A tryptophan on one helix of alpha-ribazole phosphatase from Budviciaceae lay against two helices of a 79-residue minibinder, in a site rich in aromatic side chains and arginines. All structures and outcomes reported here came from computational prediction, not measurement, and real binding may differ.

Target sequence: MRLYLVRHGETEVNQRRVYSGSTDHELNVQGIAQAELLARALSGVQFDRVVTSGLRRTQQTAEYISGINRQQHQQLNGLNEIHFGLWEGRHYQELEQNDSQNYANWCSDWKNFPPPEGESFNQFNLRIHHSFTAWLNEAEAASLNNILFVGHQGTLRCILLSLLKMPAEGFWFFTFRHDAYSVIDIHRGHAVIQQLNVLV

Starting binder sequence: SLLDFLFSQGTVSGQTAASAEVLERILSSDEIDEGEKIANLSALHERVDELLGEATDPSDRAVLEEVQKQAIDVVMKDM

Modelled complex:
């Protein structure tokens, strides 16, 4: 099968560079423009399935790209972005001032220490691994060919860790741009990265 | 590359000082796009994490922890 991996378009919080995870932000004007450019770049592809997270920004992006209403997407809550808990929408300067001990602990042990009321990286990575593996098994059983897969920066990185069987430290080896798509071929659990961040 | 400068240092203390300089050059550069900044900061964070496993000098550890904090902040808020 061939996965067309897309990071959702920009939101207002991405533009402001605050912590953004589980809060259900919508695309901004630039995010819509990015999704429309992606629609043009991918217009020659017929998608057998459109997959998103449970968050609006992935569903909106997928609607622009595919022209398919979000009610017809496979929406997977298990692929939602990391939960930053009480840090959602906050700037690091607020955390240094108002939650300094938790912030220091998280920076020194990002894998195991969660934001307050949030997920640790290891909890997040395990959730993505289980949710993606379950989805992949179903998709292979259905003999799907071309799949539009719209996710988040963190979830797409963790999907690569799962596919390439990499440890948590591999999270820092990959990045996904808002203005690009990536192509991965998968055959019986064996993945080949054909393209990464093809700019549109 | 910026990371080649870091790896060219032969000691933990040398790489510690280089990591702080590399961070400053990444953050202050007008010639590196956002995607390249994230890639360089991700690589810098990996090396700093390894150095924190080796460093015993409290001054070196303080520098490495500050570099780690700034790299994590930029990369993790790009989620």
């Amino acid at each position: 099968m061939r996965l067309y991996l897309v990071r959702h378009g920009e939101t207002e919080v991405n533009q402001r560079r605050v912590y953004s995870g589980s809060t259900d932000h919508e695309l901004n004007v630039q995010g819509i423009a990015q999704a429309e450019l992606l629609a043009r770049a991918l217009s020659g592809v017929q998608f057998d399935r459109v997959v998103t997270s449970g968050l609006r920004r992935t569903q909106q992006t997928a609607e622009y790209i595919s022209g398919i209403n979000r009610q017809q997407h496979q929406q997977l809550n298990g692929l939602n972005e990391i939960h930053f808990g009480l840090w959602e929408g906050r700037h690091y300067q607020e955390l240094e001032q108002n939650d300094s001990q938790n912030y220091a602990n998280w920076c020194s042990d990002w894998k195991n220490f969660p934001p307050p009321e949030g997920e640790s990286f290891n909890q997040f990575n395990l959730r993505i691994h289980h949710s993606f593996t379950a989805w992949l098994n179903e998709a292979e059983a259905a003999s799907l060919n071309n799949i539009l897969f719209v996710g988040h920066q963190g979830t797409l990185r963790c999907i690569l860790l799962s596919l390439l069987k990499m440890p948590a430290e591999g999270f820092w080896f990959f990045t996904f741009r808002h203005d690009a798509y990536s192509v991965i071929d998968i055959h019986r659990g064996h993945a080949v990265i054909q393209q990464l961040n093809v700019l549109v | 590359s910026l990371l080649d400068f870091l790896f060219s240092q032969g000691t933990v203390s040398g790489q510690t000082a280089a990591s702080a300089e590399v961070l400053e050059r990444i953050l202050s550069s007008d010639e590196i796009d956002e995607g390249e900044k994230i890639a360089n900061l991700s690589a810098l964070h990996e090396r700093v994490d390894e150095l924190l496993g080796e460093a015993t000098d409290p001054s070196d550890r303080a520098v490495l922890e500050e570099v780690q904090k700034q790299a994590i902040d930029v990369v993790m808020k790009d989620m």

That tryptophan, target W172, was contacted by S42 and H45 from binder helix 3 and by I72 and V75 from helix 4. Binder D33, E34, K69 and D78 formed salt bridges with target R177, R17, E96 and R7, respectively. Each step applied one or more mutations to the best binder so far, the current lead, and was judged against it.

Step 1 tested D73S in helix 4, where the aspartate had hydrogen-bonded to target Y19 and rested against Y92. Swapping in serine gave a stronger predicted binder, which became the current lead. S73 kept the Y92 contact, bonded to Y19 through its backbone and added a hydrogen bond to target Y103. A small, neutral hydroxyl apparently suited these tyrosines, even though binder E66 now lay near the like charge of target E96.

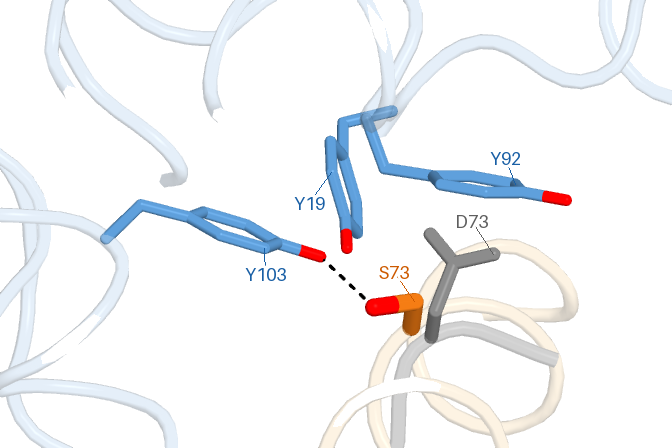
D73S is shown with the old side chain in gray, the new one in orange, and target Y19, Y92 and Y103 in blue. Here and below, any dashes link polar atoms that lie close in one sampled model; the text follows the consensus of the predictions, so the two can differ.

Step 2 introduced K69R at a helix 4 lysine that paired with target E96 and lay along Y103 and C107. The variant probably bound less strongly, according to the model, and was dropped. Arginine retained only the C107 contact. Positive charge alone thus seemed insufficient, perhaps because the broader guanidinium group fitted poorly where lysine had reached E96.

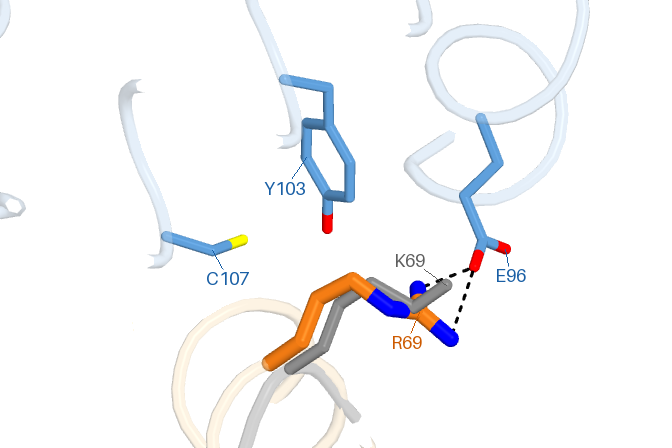
K69R is shown with target E96, Y103 and C107.

Step 3, S73L, replaced the serine that contacted target Y19, Y92 and Y103. The change was computed to destabilize binding. Leucine additionally reached target W106 and C107 but could not hydrogen-bond to Y103, while binder K69 lost its salt bridge to target E96. The added bulk may have crowded neighboring interactions.

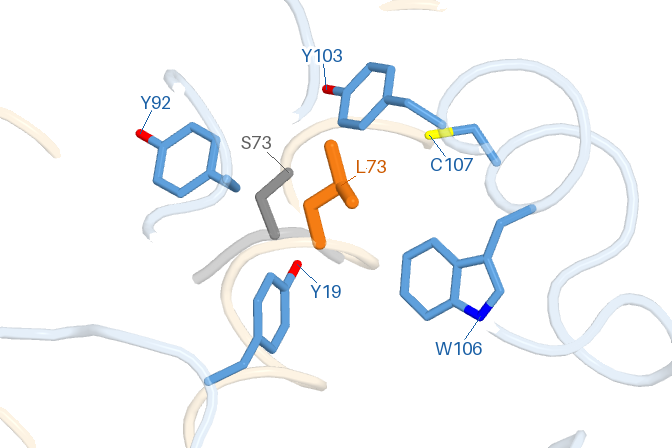
S73L is shown with target Y19, Y92, Y103, W106 and C107.

Step 4 placed M79F at the binder's C terminus, where methionine nestled among target E81, I82, F84, F124, G154 and F171. Next to the current lead, the variant was predicted to bind far worse. It could not be positioned reliably, so its contacts were unknown. Possibly this pocket accommodated a flexible chain more readily than a rigid ring.

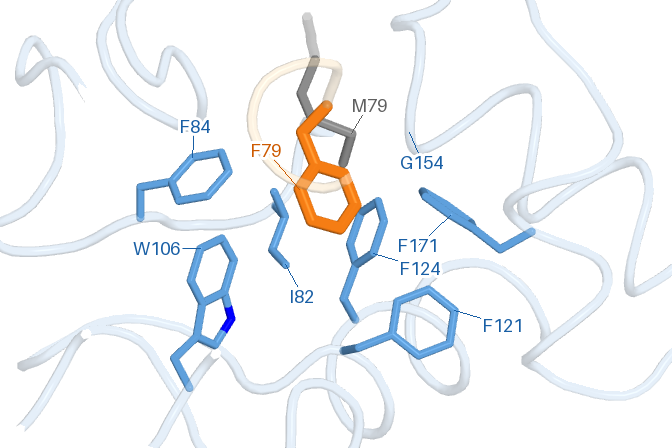
M79F is shown with target residues including I82, F84, F124, G154 and F171.

Step 5 combined S73W+D78Q. Binder S73 sat among the target tyrosines, and D78, at the end of helix 4, formed a salt bridge with target R7 and a hydrogen bond with Q153. With both mutations, the complex was expected to be less stable. W73 lay against target Y19, H91 and Y92 without bonding to Y103, and Q78 kept only its backbone bond to R7. Either loss could have contributed.

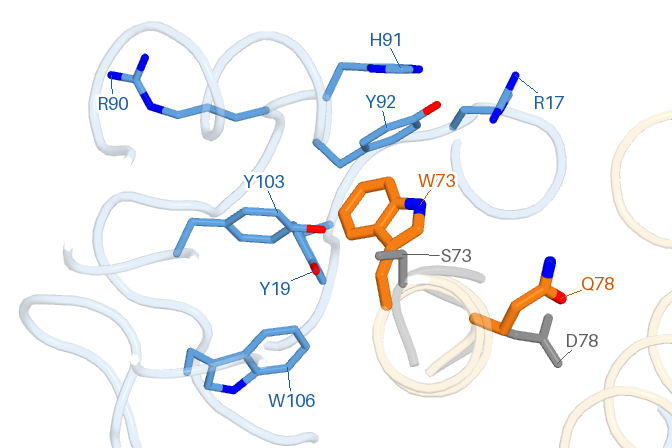
S73W+D78Q is shown with target residues including Y19, H91, Y92 and Y103.

Step 6 tried S73Y, exchanging the serine hydroxyl that bonded to target Y103 for one carried on a ring. The swap left a weaker binder in the prediction. Y73 hydrogen-bonded to target H91 and the R17 backbone but no longer engaged Y103. New bonds elsewhere seemingly did not make up for the compact fit of serine.

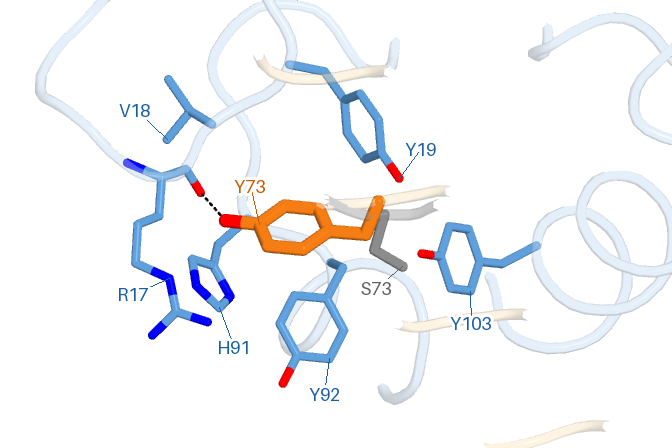
S73Y is shown with target R17, V18, Y19, H91, Y92 and Y103.

Step 7, D33Q+S73P, altered the same serine along with a loop aspartate paired with target R177. The model indicated that this variant probably bound less strongly. Q33 made no lasting target contact. P73 touched target Y92, Y103, W106 and C107 but lacked the Y103 hydrogen bond, and binder K69 separated from target E96. Proline may also have strained helix 4, although the two mutations could not be judged separately.

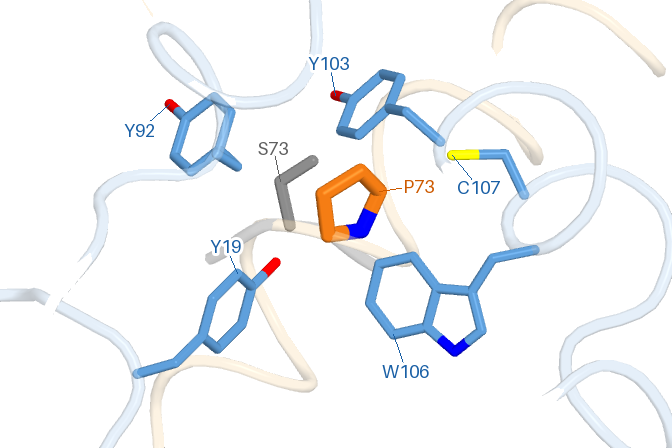
S73P is shown with target Y19, Y92, Y103, W106 and C107.

Step 8 tested H45W+K69L. The helix 3 histidine leaned on target W172, while the lysine contacted target E96, Y103 and C107. The computed verdict was strongly destabilizing for binding, and no dependable bound arrangement emerged. Leucine could not form a salt bridge and tryptophan might have been too large, but both explanations remained conjecture.

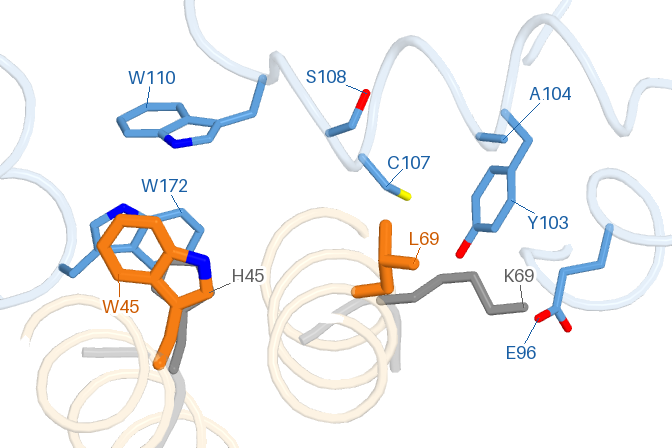
H45W+K69L is shown with target residues including E96, Y103, C107, W110 and W172.

Step 9 introduced M76K where a helix 4 methionine lay against target W106 and F171. Compared with the current lead, the variant had far worse predicted binding. Its placement was too uncertain to assign contacts. A plausible cause was the cost of removing a charged amine from water to seat it among nonpolar rings.

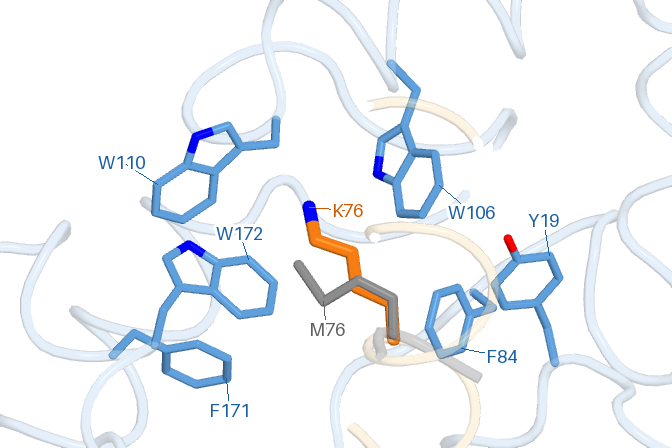
M76K is shown with target Y19, F84, W106, W110, F171 and W172.

Step 10, D33W+K77Y, changed the loop partner of target R177 and a helix 4 lysine lying along target R17, V18 and Y19. Assuming both mutations, the modelled complex was less stable, so the D73S design remained the current lead. W33 touched target R17 instead of R177, Y77 added hydrogen bonds to the target backbone at R17 and Y92, and binder M76 left target F171. The lost salt bridge may have outweighed the gains, though neither mutation was tested alone.

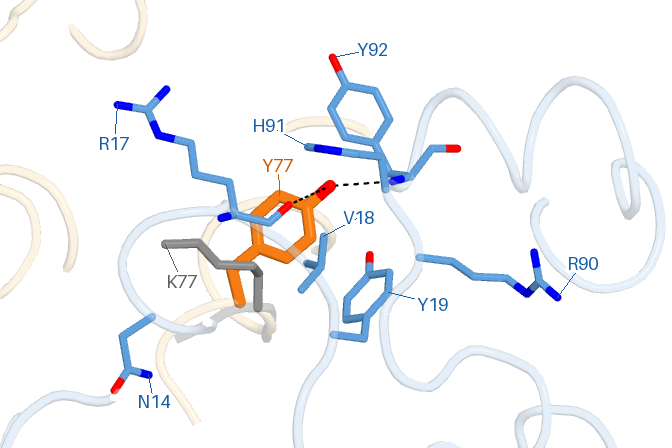
K77Y is shown with target residues including R17, V18, Y19 and Y92.

Step 11 applied I72Y to a helix 4 isoleucine that touched target W106, C107 and W172. Swapping in tyrosine produced a much stronger predicted binder, and the mutation was carried forward. Y72 kept those contacts and also reached target W110, which now met binder H45 and hydrogen-bonded to binder D49. Binder S42 gained a hydrogen bond to target R157. The ring likely filled the space among the tryptophans more completely and helped helix 3 settle.

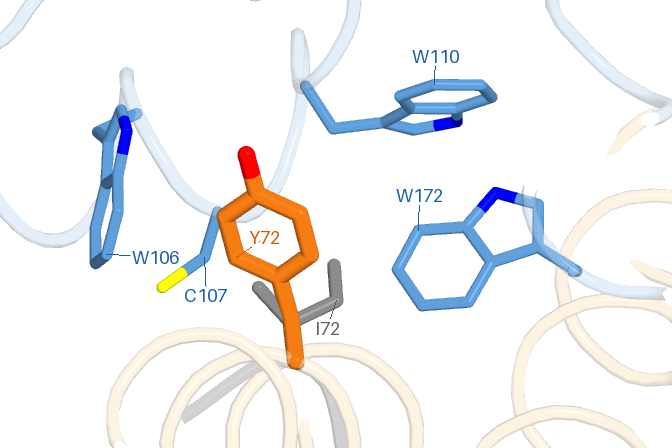
I72Y is shown with target W106, C107, W110 and W172.

Step 12 made two changes in helix 3, N40M+E46S. N40 had no persistent partner, whereas E46 rested on target W172 and F173. The variant probably bound about as strongly, by prediction, and was not retained. M40 likewise found no partner, and S46 kept only W172, suggesting that the F173 contact mattered little.

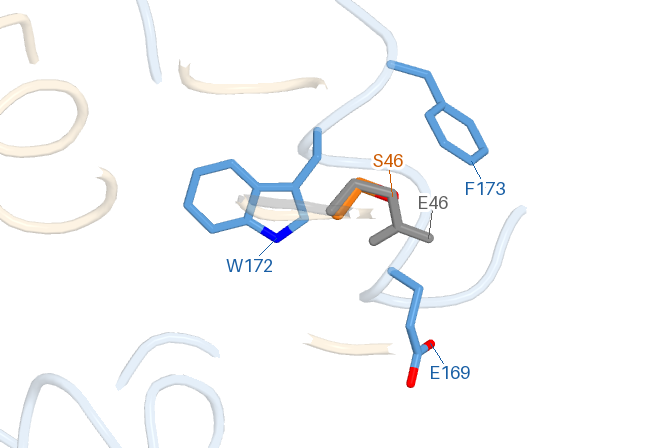
E46S is shown with target E169, W172 and F173.

Step 13, K69E, reversed the charge of the lysine that paired with target E96 and touched Y103 and C107. The change was predicted to be strongly destabilizing for binding. E69 retained only C107, and binder D49 lost its bond to target W110, although binder Y72 gained one to that residue's backbone. Replacing a salt bridge with a second acid near E96 was the likely cause.

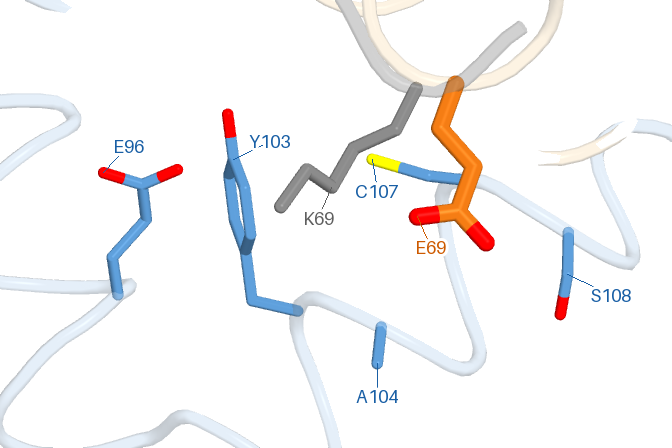
K69E is shown with target E96, Y103, A104, C107 and S108.

Step 14 tested G35D at a helix 3 glycine that only grazed target R177. Next to the current lead, the variant was computed to bind about equally well, and glycine stayed. D35 formed a salt bridge with target R7, contacted R177 and bonded to the H178 backbone. It also approached target D179, whose negative charge may have cancelled the benefit.

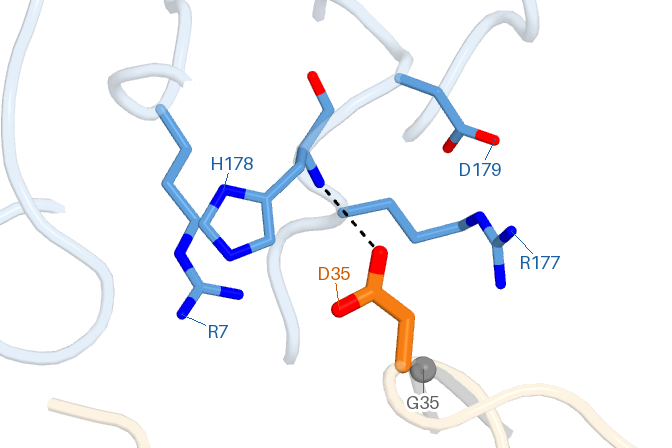
G35D is shown with target R7, R177, H178 and D179.

Step 15 combined E46S+K77A, shortening the glutamate beside target W172 and F173 and the lysine beside target R17 and Y19. With these mutations, the complex was expected to be more stable, and both entered the current lead. S46 still touched W172, and A77 kept both of the lysine's partners. Binder E34 gained a salt bridge with target R17, and binder V74 met target Y92. Removing a positive charge near R17 may have helped. The neutral result of step 12 also pointed toward K77A, but no variant isolated it.

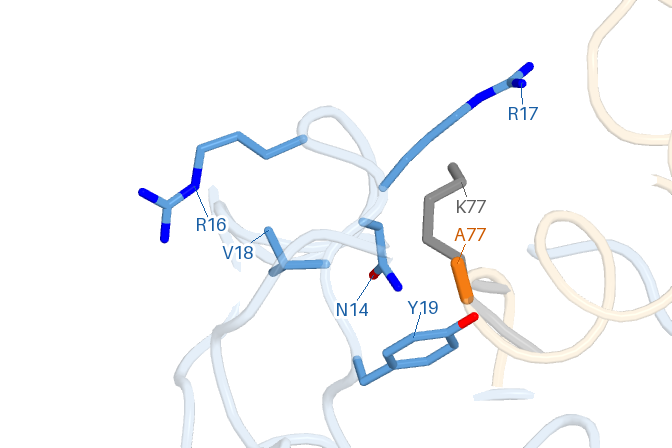
K77A is shown with target N14, R16, R17, V18 and Y19.

Step 16 introduced I38M in helix 3, where isoleucine made glancing contact with target Q153, R157 and T175. After the swap, predicted binding was much like that of the current lead, which was kept. M38 merely brushed T175, consistent with a peripheral position, and small contact changes at binder A39 and M79 had no evident net effect.

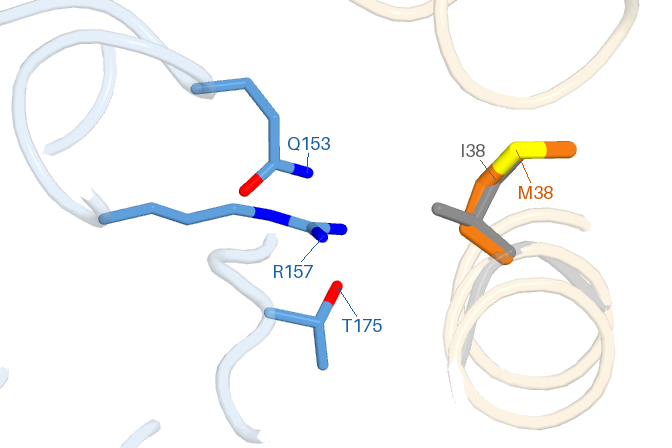
I38M is shown with target Q153, R157 and T175.

Step 17, A39L+H45R, changed the helix 3 alanine facing target T175 and the histidine against target W110 and W172. In the model, this variant probably bound far less strongly. L39 still touched T175, but R45 lost W110, binder D49 lost its hydrogen bond to the same tryptophan, and binder S46 left W172. Either larger side chain could have displaced helix 3.

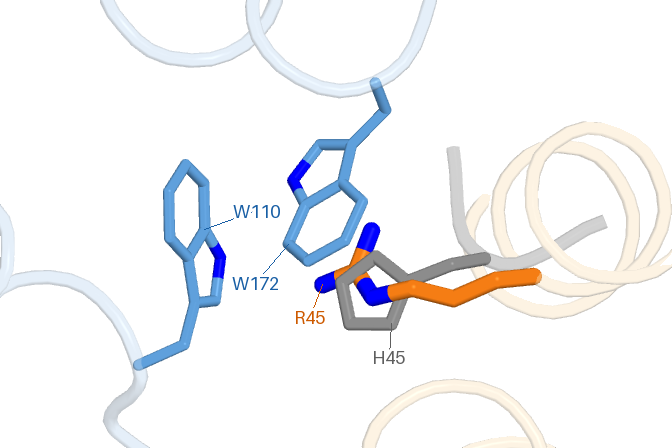
H45R is shown with target W110 and W172.

Step 18 tested G35E at the glycine lying just within reach of target R177. The computed verdict was neutral for binding, and the mutation was not adopted. E35 contacted target R177 and H178 and bonded to the H178 backbone. As with aspartate, repulsion from target D179 may have offset the new contacts.

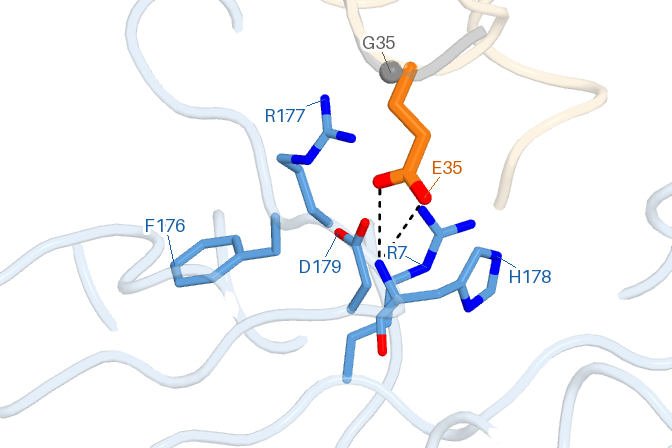
G35E is shown with target R7, F176, R177, H178 and D179.

The best design overall came from step 15 and carried E46S+I72Y+D73S+K77A. It was predicted to bind far better than the starting design, and its interface was modelled with confidence.

Final binder sequence: SLLDFLFSQGTVSGQTAASAEVLERILSSDEIDEGEKIANLSALHSRVDELLGEATDPSDRAVLEEVQKQAYSVVMADM

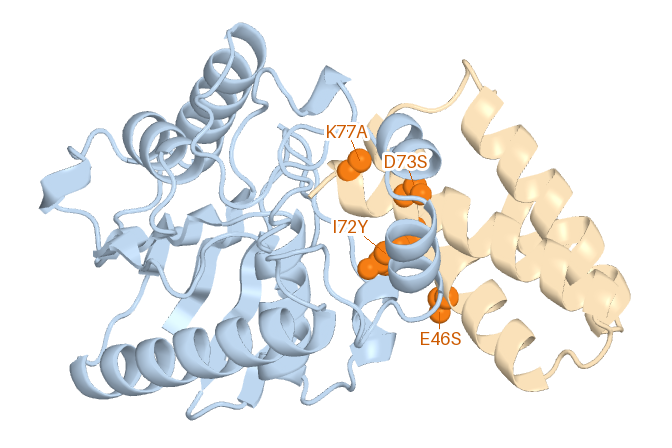
The final complex is shown with the target in pale blue, the binder in pale orange and the side chains that differ from the start as orange spheres.

Taken together, the predictions favored an interface carried by binder helix 4 and the C terminus, with each side chain matched to its surroundings. Position 72 did best with tyrosine among target W106, W110 and W172, and position 73 with a small serine able to hydrogen-bond to target Y103. Lysine was preferred at 69, opposite target E96, and flexible, nonpolar methionines at 76 and 79, near target F84. The favored design also kept binder D33, E34 and D78 opposite target R177, R17 and R7, and held helix 3 against the tryptophans through S42, H45 and D49, although these residues were not tested singly. Serine at 46 and alanine at 77 were favored as a pair.

The predictions argued most strongly against glutamate at binder position 69, lysine at 76, phenylalanine at 79 and both combinations that replaced H45. They also disfavored arginine at 69, bulky residues at 73 and the combinations that removed D33 or D78. Acids at 35 and methionine at 38 offered no expected gain. Extra contacts appeared to help only when they preserved the existing salt bridges and hydrogen bonds.